# Nanobody mutations against a PqqD family protein

The target is a PqqD family protein from Streptomycetaceae.

Target sequence: MLTVAPGVHHAHVGGQTAILNVGTGRWVMLDPAASRIWQAIVLRGGVEGLAEEIAIPSGADTAAVHRAIGAAVNGMVDRGLLTDPGALRVRRPWRRKGGGR

Starting nanobody (VHH), numbered sequentially: QVQLVESGGGLVQAGGSLRLSCAASGRTSSIEAMGWFRQAQGKEREFVATILFSGSITYYTNSVKGRFTISRDDATNTVYLQMNSLKPEDTAIYYCAAQEEVYISGKGGSPSLDYWGQGTQVTVSS

Structure prediction before any mutation:
């Protein structure tokens, strides 16, 4: 289950989502497509069924939409905007807190 | 290609006010957000306040909410931090910082803020 990372906040700006990480001070603006993905994660804890919801009405390739969603989610995790409990199995405890405390 | 210059720091008694300014110059058209950080002696730098230029969205660290106000004058490319009801705990070097790009692209975003000022000292005496 994907969750919003600690210290991360969001706001709506002109139909898009702006996300702030207070640890880095960086903003990330999501375009409308990425905002829809973000909203599904915030409201539903994941993206199950989202590719079909997008692809079927538009006639898009569902597999391609699945890959695009996966890439967007991975980018959000890599930027520290989301946490994924499944990624905890590859966590490196010393690296996580060995120098940063 | 962007330079940030802070001003407005100084010595003030507890309960007093200061207004910090951060003037951006150079190739400023690509700046999308600016903010303030502070570093007290012997401590790590901490986030204070930020403003996203699109929509003028602001955010503050909890310890300064209600006391500090960030604002922007886009005619002069200047961001201000109005600091009221100052406490000795607010004593620090205050740094202005700026961010160029805010969008997720096919390439990952930058891991840190793009430009930093030299800092201005704020000292709050009891």
């Amino acid at each position: 289950m994907l969750t919003v990372a600690p210290g991360v906040h969001h706001a709506h700006v002109g139909g898009q989502t702006a996300i702030l990480n207070v640890g880095t001070g960086r903003w990330v603006m999501l375009d409308p497509a990425a905002s829809r993905i973000w909203q599904a994660i915030v409201l539903r804890g994941g993206v199950e069924g989202l590719a079909e919801e997008i692809a079927i009405p538009s006639g898009a390739d569902t597999a391609a939409v699945h890959r695009a969603i996966g890439a967007a989610v991975n980018g959000m995790v890599d930027r520290g905007l989301l946490t994924d409990p499944g990624a905890l199995r590859v966590r490196r405890p010393w690296r996580r807190k060995g120098g940063g405390r | 290609q962007v330079q940030l210059v802070e001003s407005g720091g100084g010595l003030v008694q507890a309960g007093g006010s200061l207004r910090l300014s951060c003037a951006a110059s150079g190739r400023t058209s690509s700046i999308e957000a600016m903010g303030w950080f502070r570093q007290a002696q012997g401590k790590e730098r901490e986030f204070v306040a930020t403003i996203l230029f699109s929509g003028s969205i602001t955010y503050y660290t909890n310890s300064v909410k209600g006391r500090f106000t960030i604002s922007r004058d886009d005619a002069t490319n200047t961001v201000y931090l109005q600091m009221n009801s100052l406490k000795p705990e607010d004593t620090a070097i205050y740094y202005c910082a700026a961010q160029e790009e805010v969008y997720i692209s096919g390439k990952g975003g930058s891991p840190s803020l793009d430009y930093w000022g030299q800092g201005t000292q704020v000292t709050v005496s009891s």

All structures and outcomes here are computed predictions, and none is measured in an experiment.

## I57L and S112P

The first candidate, with I57L in CDR2 and S112P in CDR3, ranks far worse than the starting design, which remains the template (the best design so far). Leucine keeps isoleucine's contacts with target V13 and W27, but the backbone hydrogen bond from binder position 112 to target R26 disappears and the nanobody shifts. Neither mutation can be blamed individually.

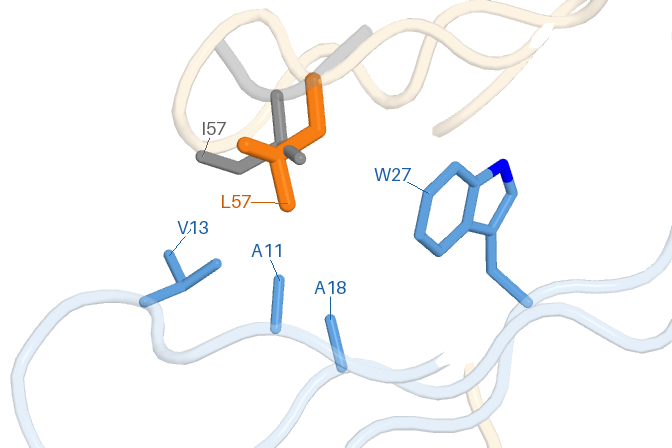
I57L near target V13 and W27, with the old side chain gray, the new one orange and target residues blue. Each close-up shows one of several predicted models, with close polar atoms joined by dashes; the description keeps to bonds found in a majority of the models.

## S54V, G55R, Y59N and G109W

Combining S54V, G55R and Y59N in CDR2 with G109W in CDR3 is predicted to be severely damaging, and no reliable complex emerges. Template Y59 hydrogen-bonds to target H9 and rests against L20 and V22, a surface that asparagine is probably too small to cover. The other mutations add bulk where contact was slight, so crowding is also possible.

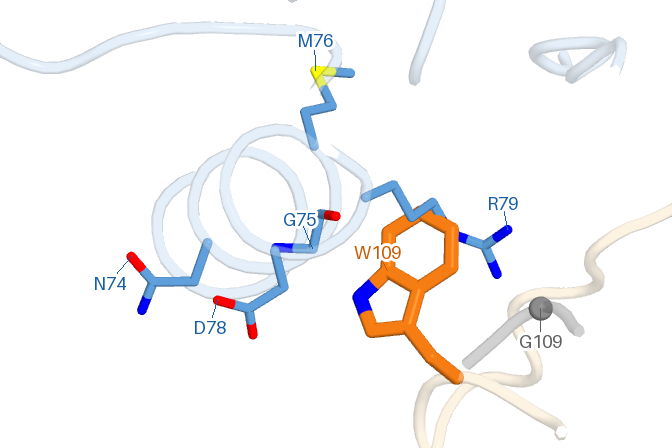
G109W, laid onto the template's pose, near target G75, D78 and R79.

## S54E, V102R, I104T and S110P

With S54E in CDR2 and V102R, I104T and S110P in CDR3, predicted binding is much weaker. Binder position 102 loses its backbone pairing with target M29, and threonine gives up the contacts that I104 makes with target V28, L30 and R79. New contacts from E54 to target V13 and from P110 to target R79 apparently cannot replace this hold on the strand and adjacent helix.

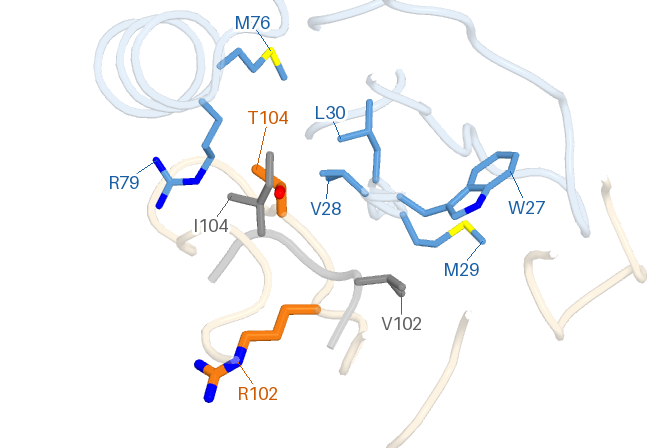
I104T and V102R near target V28, M29, L30 and R79.

## A33I, Q99I, Y103M and S110Y

A33I in CDR1, together with Q99I, Y103M and S110Y in CDR3, is predicted to be tolerated, with a rank similar to the template's. In a shifted pose, binder M103 pairs its backbone with target M29 and D31 and reaches L30, A72, G75 and M76. However, binder positions 99 and 59 lose their hydrogen bonds to target W27 and H9, respectively, and I57 loses its contacts. Gains and losses seem to cancel, and the template is kept.

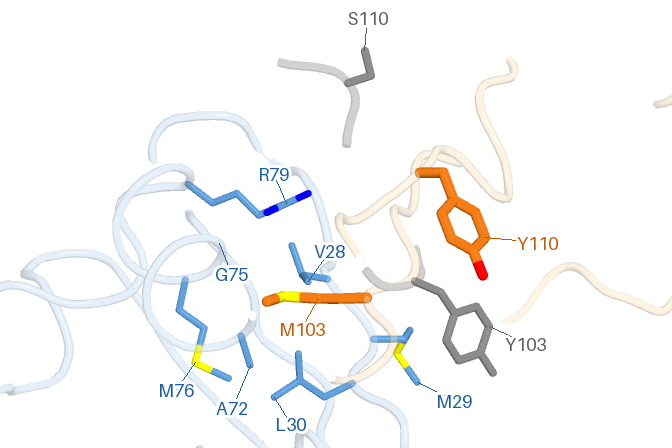
Y103M and S110Y, with target M29, L30, A72, M76 and R79.

## L52I and V102I

The candidate with L52I in CDR2 and V102I in CDR3 ranks far worse and has no dependable placement on the target. In the template, L52 lies against target W27, while V102 contacts target M29 through both side chain and backbone. Both mutations preserve hydrophobic character, so shape may matter, but the contacts offer no clear explanation.

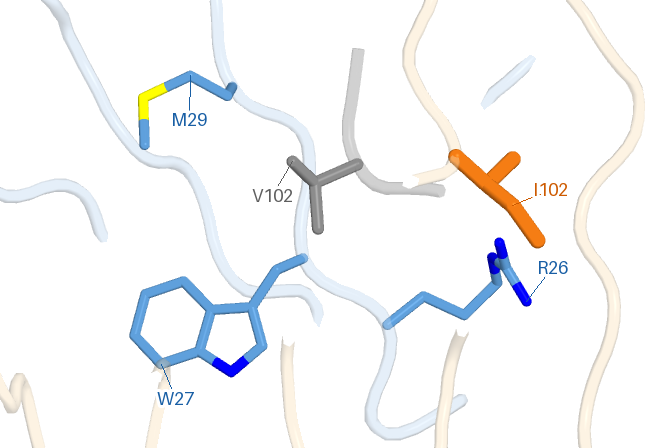
V102I, laid onto the template's pose, beside target R26, W27 and M29.

## I57S and S110H

Predicted binding is far weaker with I57S in CDR2 and S110H in CDR3, and the binding mode is unresolved. A small, polar serine is unlikely to cover target V13 and W27 as isoleucine does. Binder S110 only grazes target R26, although an effect of histidine on the loop cannot be excluded.

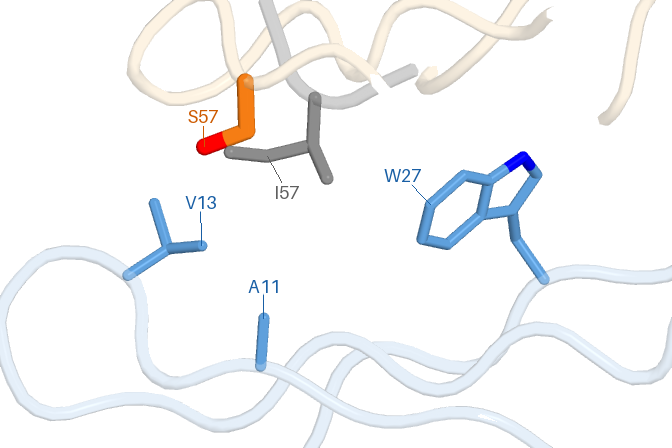
I57S beside target A11, V13 and W27.

## T50A and S110H

Pairing T50A in CDR2 with S110H is also predicted to be highly damaging, again without a credible pose. Template T50 touches target L20 and W27 and hydrogen-bonds to W27, whereas alanine is smaller and has no hydroxyl. That loss is a plausible cause, but S110H is shared with the previous candidate and could contribute to both results.

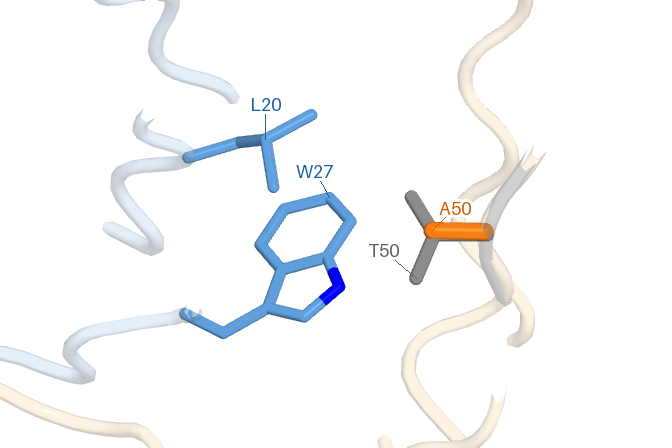
T50A, laid onto the template's pose, near target L20 and W27.

## Q99I and D114G

The CDR3 mutations Q99I and D114G rank far worse and leave the complex uncertain. They remove the amide of Q99, which hydrogen-bonds to the backbone of target W27, and the carboxylate of D114, which forms a salt bridge with target R26. Q99I appeared earlier in a tolerated combination, so suspicion falls more on D114G or on losing both polar groups together.

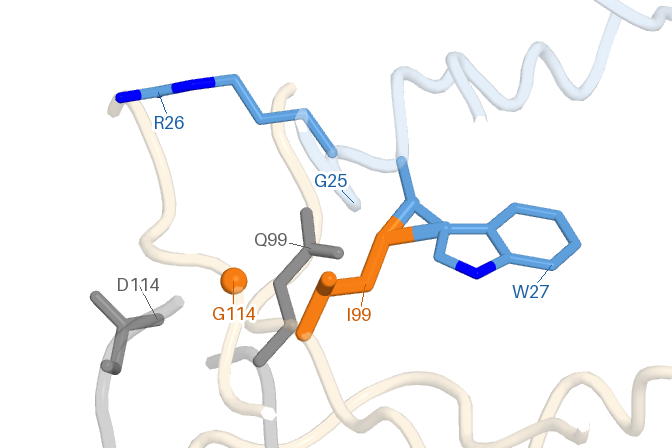
Q99I and D114G beside target G25, R26 and W27.

## K107R and L113H

Predicted binding weakens with K107R and L113H, both in CDR3. Position 107 stays at the margin of the interface, while histidine loses the contacts of L113 with target G25 and R26. Neighboring binder S112 also loses its backbone hydrogen bond to R26. This looser hold may outweigh gains elsewhere, including backbone pairing between binder I104 and target D31.

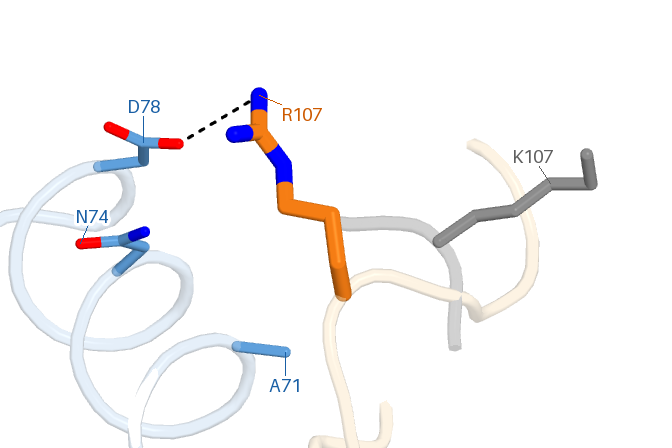
K107R near target A71, N74 and D78, with the old binder laid onto the new pose.

## I57L, V102D, G109S and S112P

I57L in CDR2, with V102D, G109S and S112P in CDR3, is predicted to be advantageous, and this candidate becomes the template. Binder D102 keeps the backbone pairing with target M29, contacts V28 and forms a salt bridge with R79. Binder S109 hydrogen-bonds to the same arginine, and P111 settles against it. Binder I104 gains contact with target A72 and backbone pairing with D31.

L57 and P112 retain their predecessors' contacts, including the backbone hydrogen bond to target R26. Because I57L and S112P ranked far worse on their own, the gain appears to depend on V102D, G109S or both, which supply polar partners for the positive charge of R79.

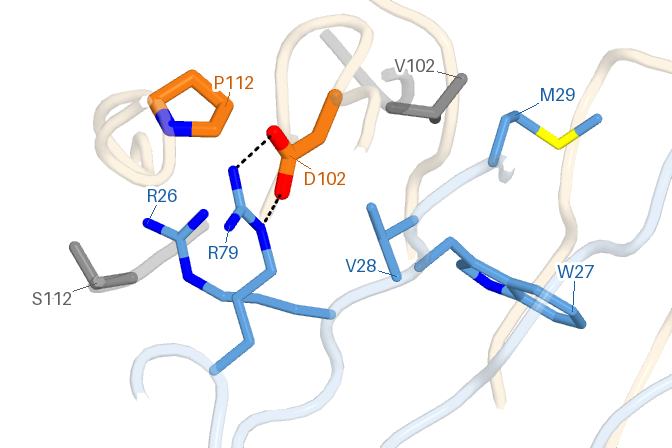
V102D and S112P, with target R26, V28, M29 and R79.

## L57V, D102R, S105R and G106L

Against the new template, L57V in CDR2 with D102R, S105R and G106L in CDR3 ranks worse. Arginine at 102 forfeits both the salt bridge to target R79 and the backbone pairing with M29, and like charges may repel here. The shorter V57 no longer reaches target V13. Binder L106 does contact R79, but the pose changes and I104 separates from target V28.

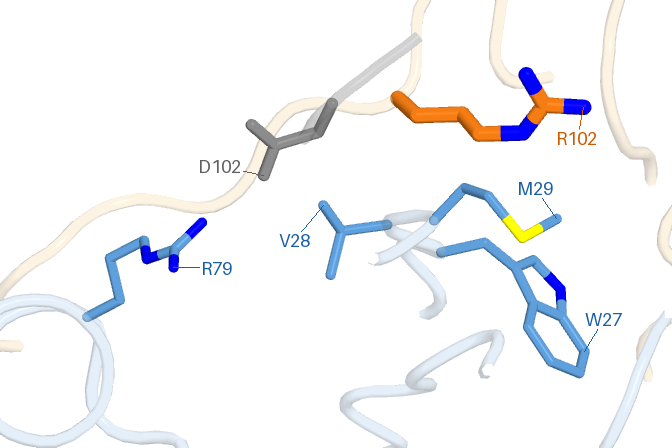
D102R near target V28, M29 and R79.

## D102E, S105G, S109G and L113P

The CDR3 set D102E, S105G, S109G and L113P is predicted to be damaging. Glutamate preserves the backbone pairing with target M29 and forms salt bridges with both R26 and R79, so acidic character alone is evidently insufficient. Target R79 loses its hydrogen bond from binder position 109 and its contact with P111. Those losses, or greater flexibility from the added glycines, may explain the decline.

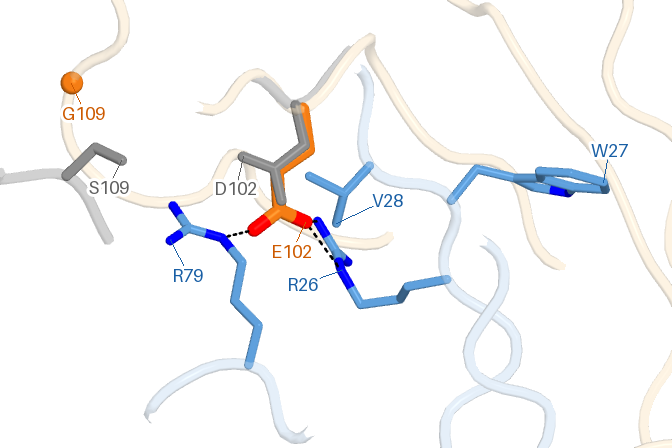
D102E and S109G, with target R26, V28 and R79.

## L52M and S105D

Predicted binding is essentially unchanged by L52M in CDR2 and S105D in CDR3. The flexible methionine keeps contact with target W27 and extends to A18 and M29, while binder D105 lies against target D31. The proximity of these acidic residues might offset the wider hydrophobic contact. Neither mutation is carried forward.

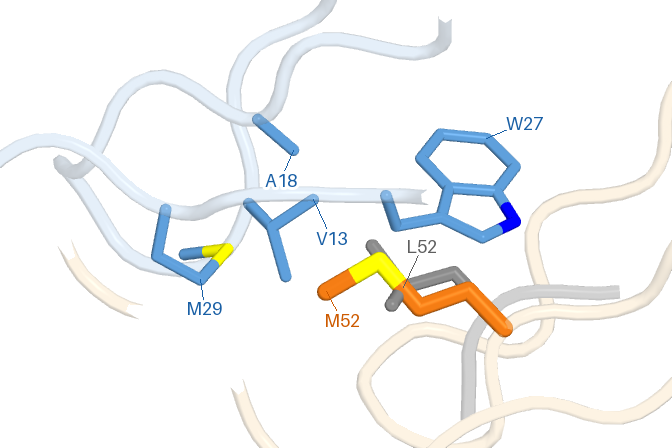
L52M among target V13, A18, W27 and M29.

## T50I and L52G

With T50I and L52G in CDR2, the candidate ranks far worse and yields no trustworthy pose. Both template residues lie against target W27. Isoleucine lacks the hydroxyl of T50, and glycine removes the side chain at 52 entirely, so the tryptophan probably loses polar and hydrophobic partners at once.

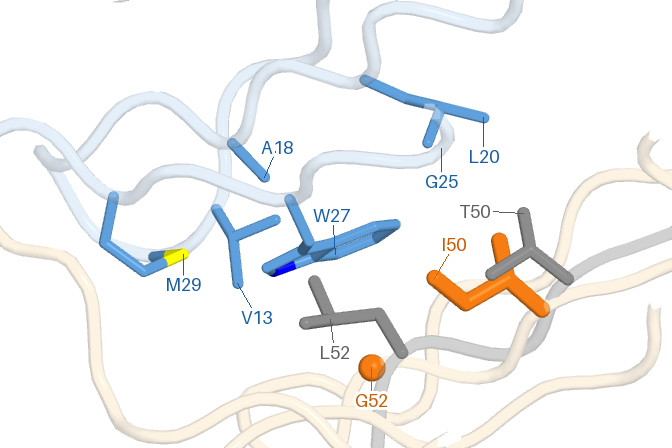
T50I and L52G near target A18, L20 and W27.

## E32D and G55L

Predicted binding is stronger with E32D in CDR1 and G55L in CDR2, and both enter the template. Where glycine only brushes target V13, leucine contacts V13, Q16 and M29, extending coverage of the target's strands. Framework F47 also gains contact with target G25. Binder position 32 has no persistent contact in either form, making G55L the likelier contributor, although it is not tested alone.

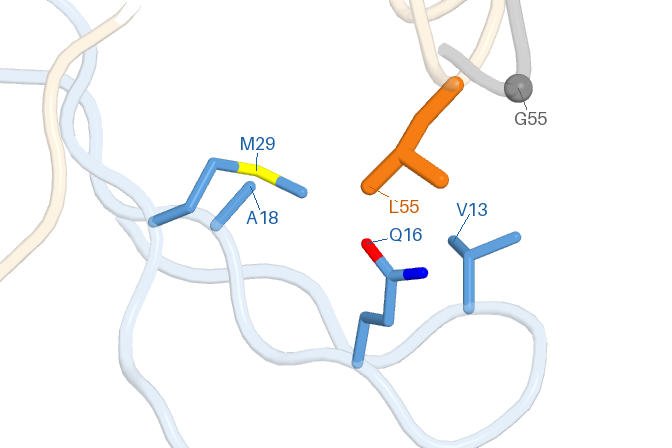
G55L among target V13, Q16, A18 and M29.

## Y103L and S105V

Y103L and S105V in CDR3 are predicted to be strongly damaging. Leucine keeps tyrosine's contact with target M29 and adds L30 and D31, and valine also meets D31. The contacts do not explain so large a decline, though nonpolar side chains may be poor neighbors for the charged D31.

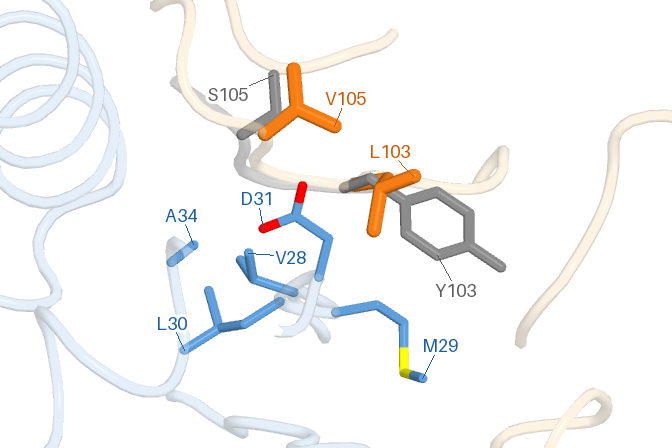
Y103L and S105V beside target M29, L30, D31 and A34.

## L57R, Y103R, K107G and P112S

The candidate carrying L57R in CDR2 and Y103R, K107G and P112S in CDR3 ranks worse. Arginine at 57 abandons the hydrophobic surface of target V13 and W27, and as the nanobody repositions, its A33 and T50 also lose W27. Binder R103 gains a hydrogen bond to target Q16, and S112 still bonds to target R26, but these seem insufficient to offset the disruption around the tryptophan.

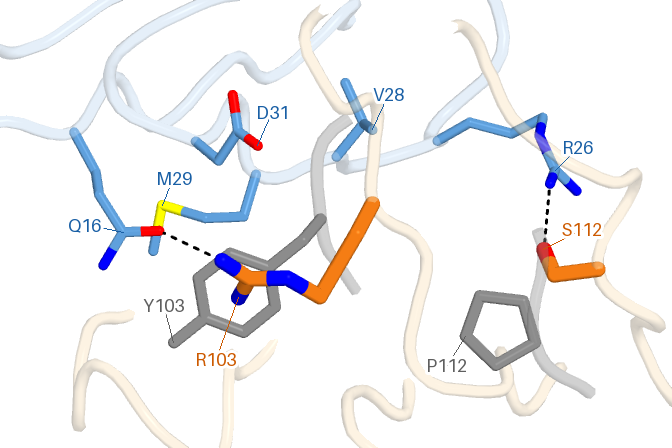
Y103R and P112S, with target Q16, R26 and M29.

## D102V, I104T, P111T and P112D

Introducing D102V, I104T, P111T and P112D into CDR3 weakens predicted binding. Template I104 sits between target strand residues V28 and L30 and helix residues A72, G75, M76 and R79, whereas threonine makes no lasting contact. The pose moves, and target R79 loses its partners at binder positions 102, 109 and 111. Backbone hydrogen bonds to target M29 and R26 survive, suggesting that they cannot substitute for the grip on the helix.

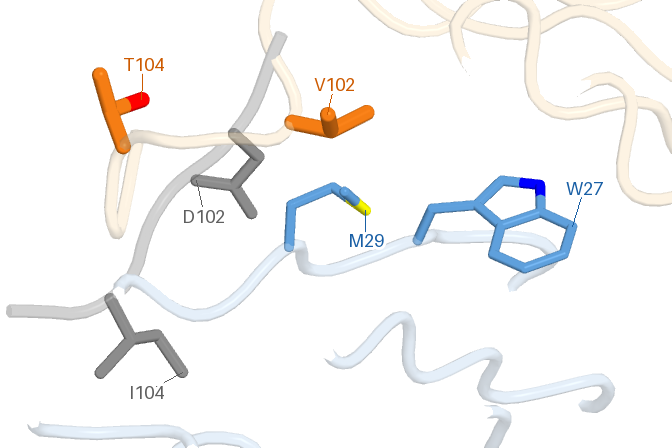
I104T and D102V near target W27 and M29, with the old binder laid onto the new pose.

## T50V and L55F

T50V and L55F in CDR2 rank far worse than the template. Valine resembles threonine in shape and keeps the contacts with target L20 and W27, but the hydrogen bond to W27 is gone. Phenylalanine retains target V13 and M29 while losing Q16. Every replacement of T50 accompanies a large decline, which points to its hydroxyl, although each comes with a second mutation.

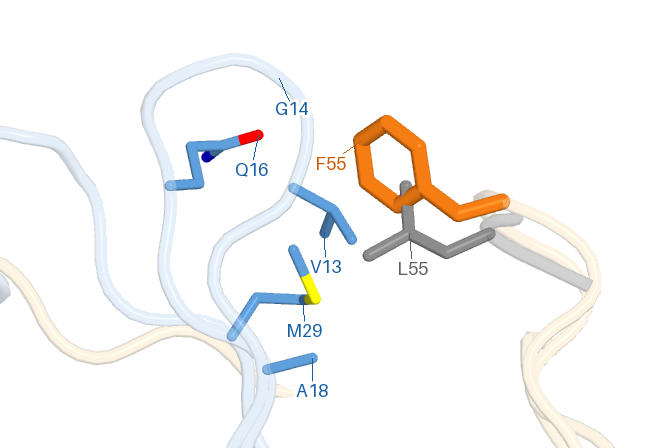
L55F near target V13, Q16 and M29.

## The final design

The best design overall carries E32D, G55L, I57L, V102D, G109S and S112P. It ranks better than the starting nanobody, and its interface is predicted with confidence.

Final sequence: QVQLVESGGGLVQAGGSLRLSCAASGRTSSIDAMGWFRQAQGKEREFVATILFSLSLTYYTNSVKGRFTISRDDATNTVYLQMNSLKPEDTAIYYCAAQEEDYISGKGSSPPLDYWGQGTQVTVSS

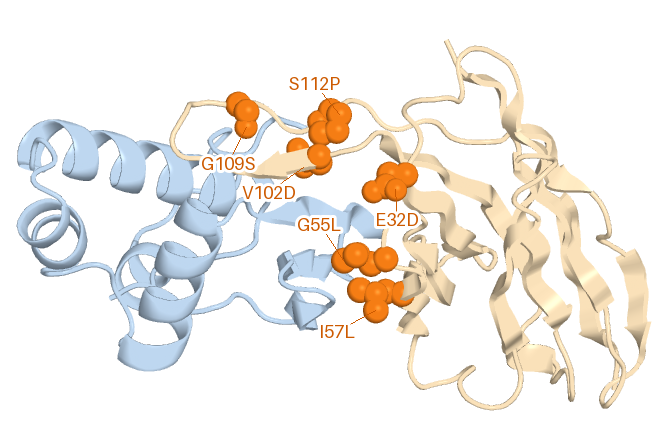
The final complex, with the target pale blue, the binder pale orange and side chains that differ from the start as orange spheres.

## What the predictions favor

On the target's strands, the predictions favor hydrophobic cover of W27 by binder A33, L52 and L57, with hydrogen bonds from T50 and Q99. A medium-sized aliphatic residue at binder position 55 extends this cover to target V13, Q16 and M29. Binder Y59 suits target H9, L20 and V22, while framework F37 and F47 cover the neighboring V22 to G25 stretch.

In CDR3, they favor backbone pairing from positions 102 and 104 to target M29 and D31, tyrosine at 103, and a hydrophobic I104 between strand and helix. The target's arginines are best matched by acidic and hydrogen-bonding partners: D102 and S109 for R79, and D114 and the backbone of 112 for R26.

Changes to avoid include removing the hydroxyl at binder position 50, placing arginine at 102, and putting polar residues at 57 or 104. These preferences are inferred from combined mutations, and added contacts alone do not ensure stronger predicted binding.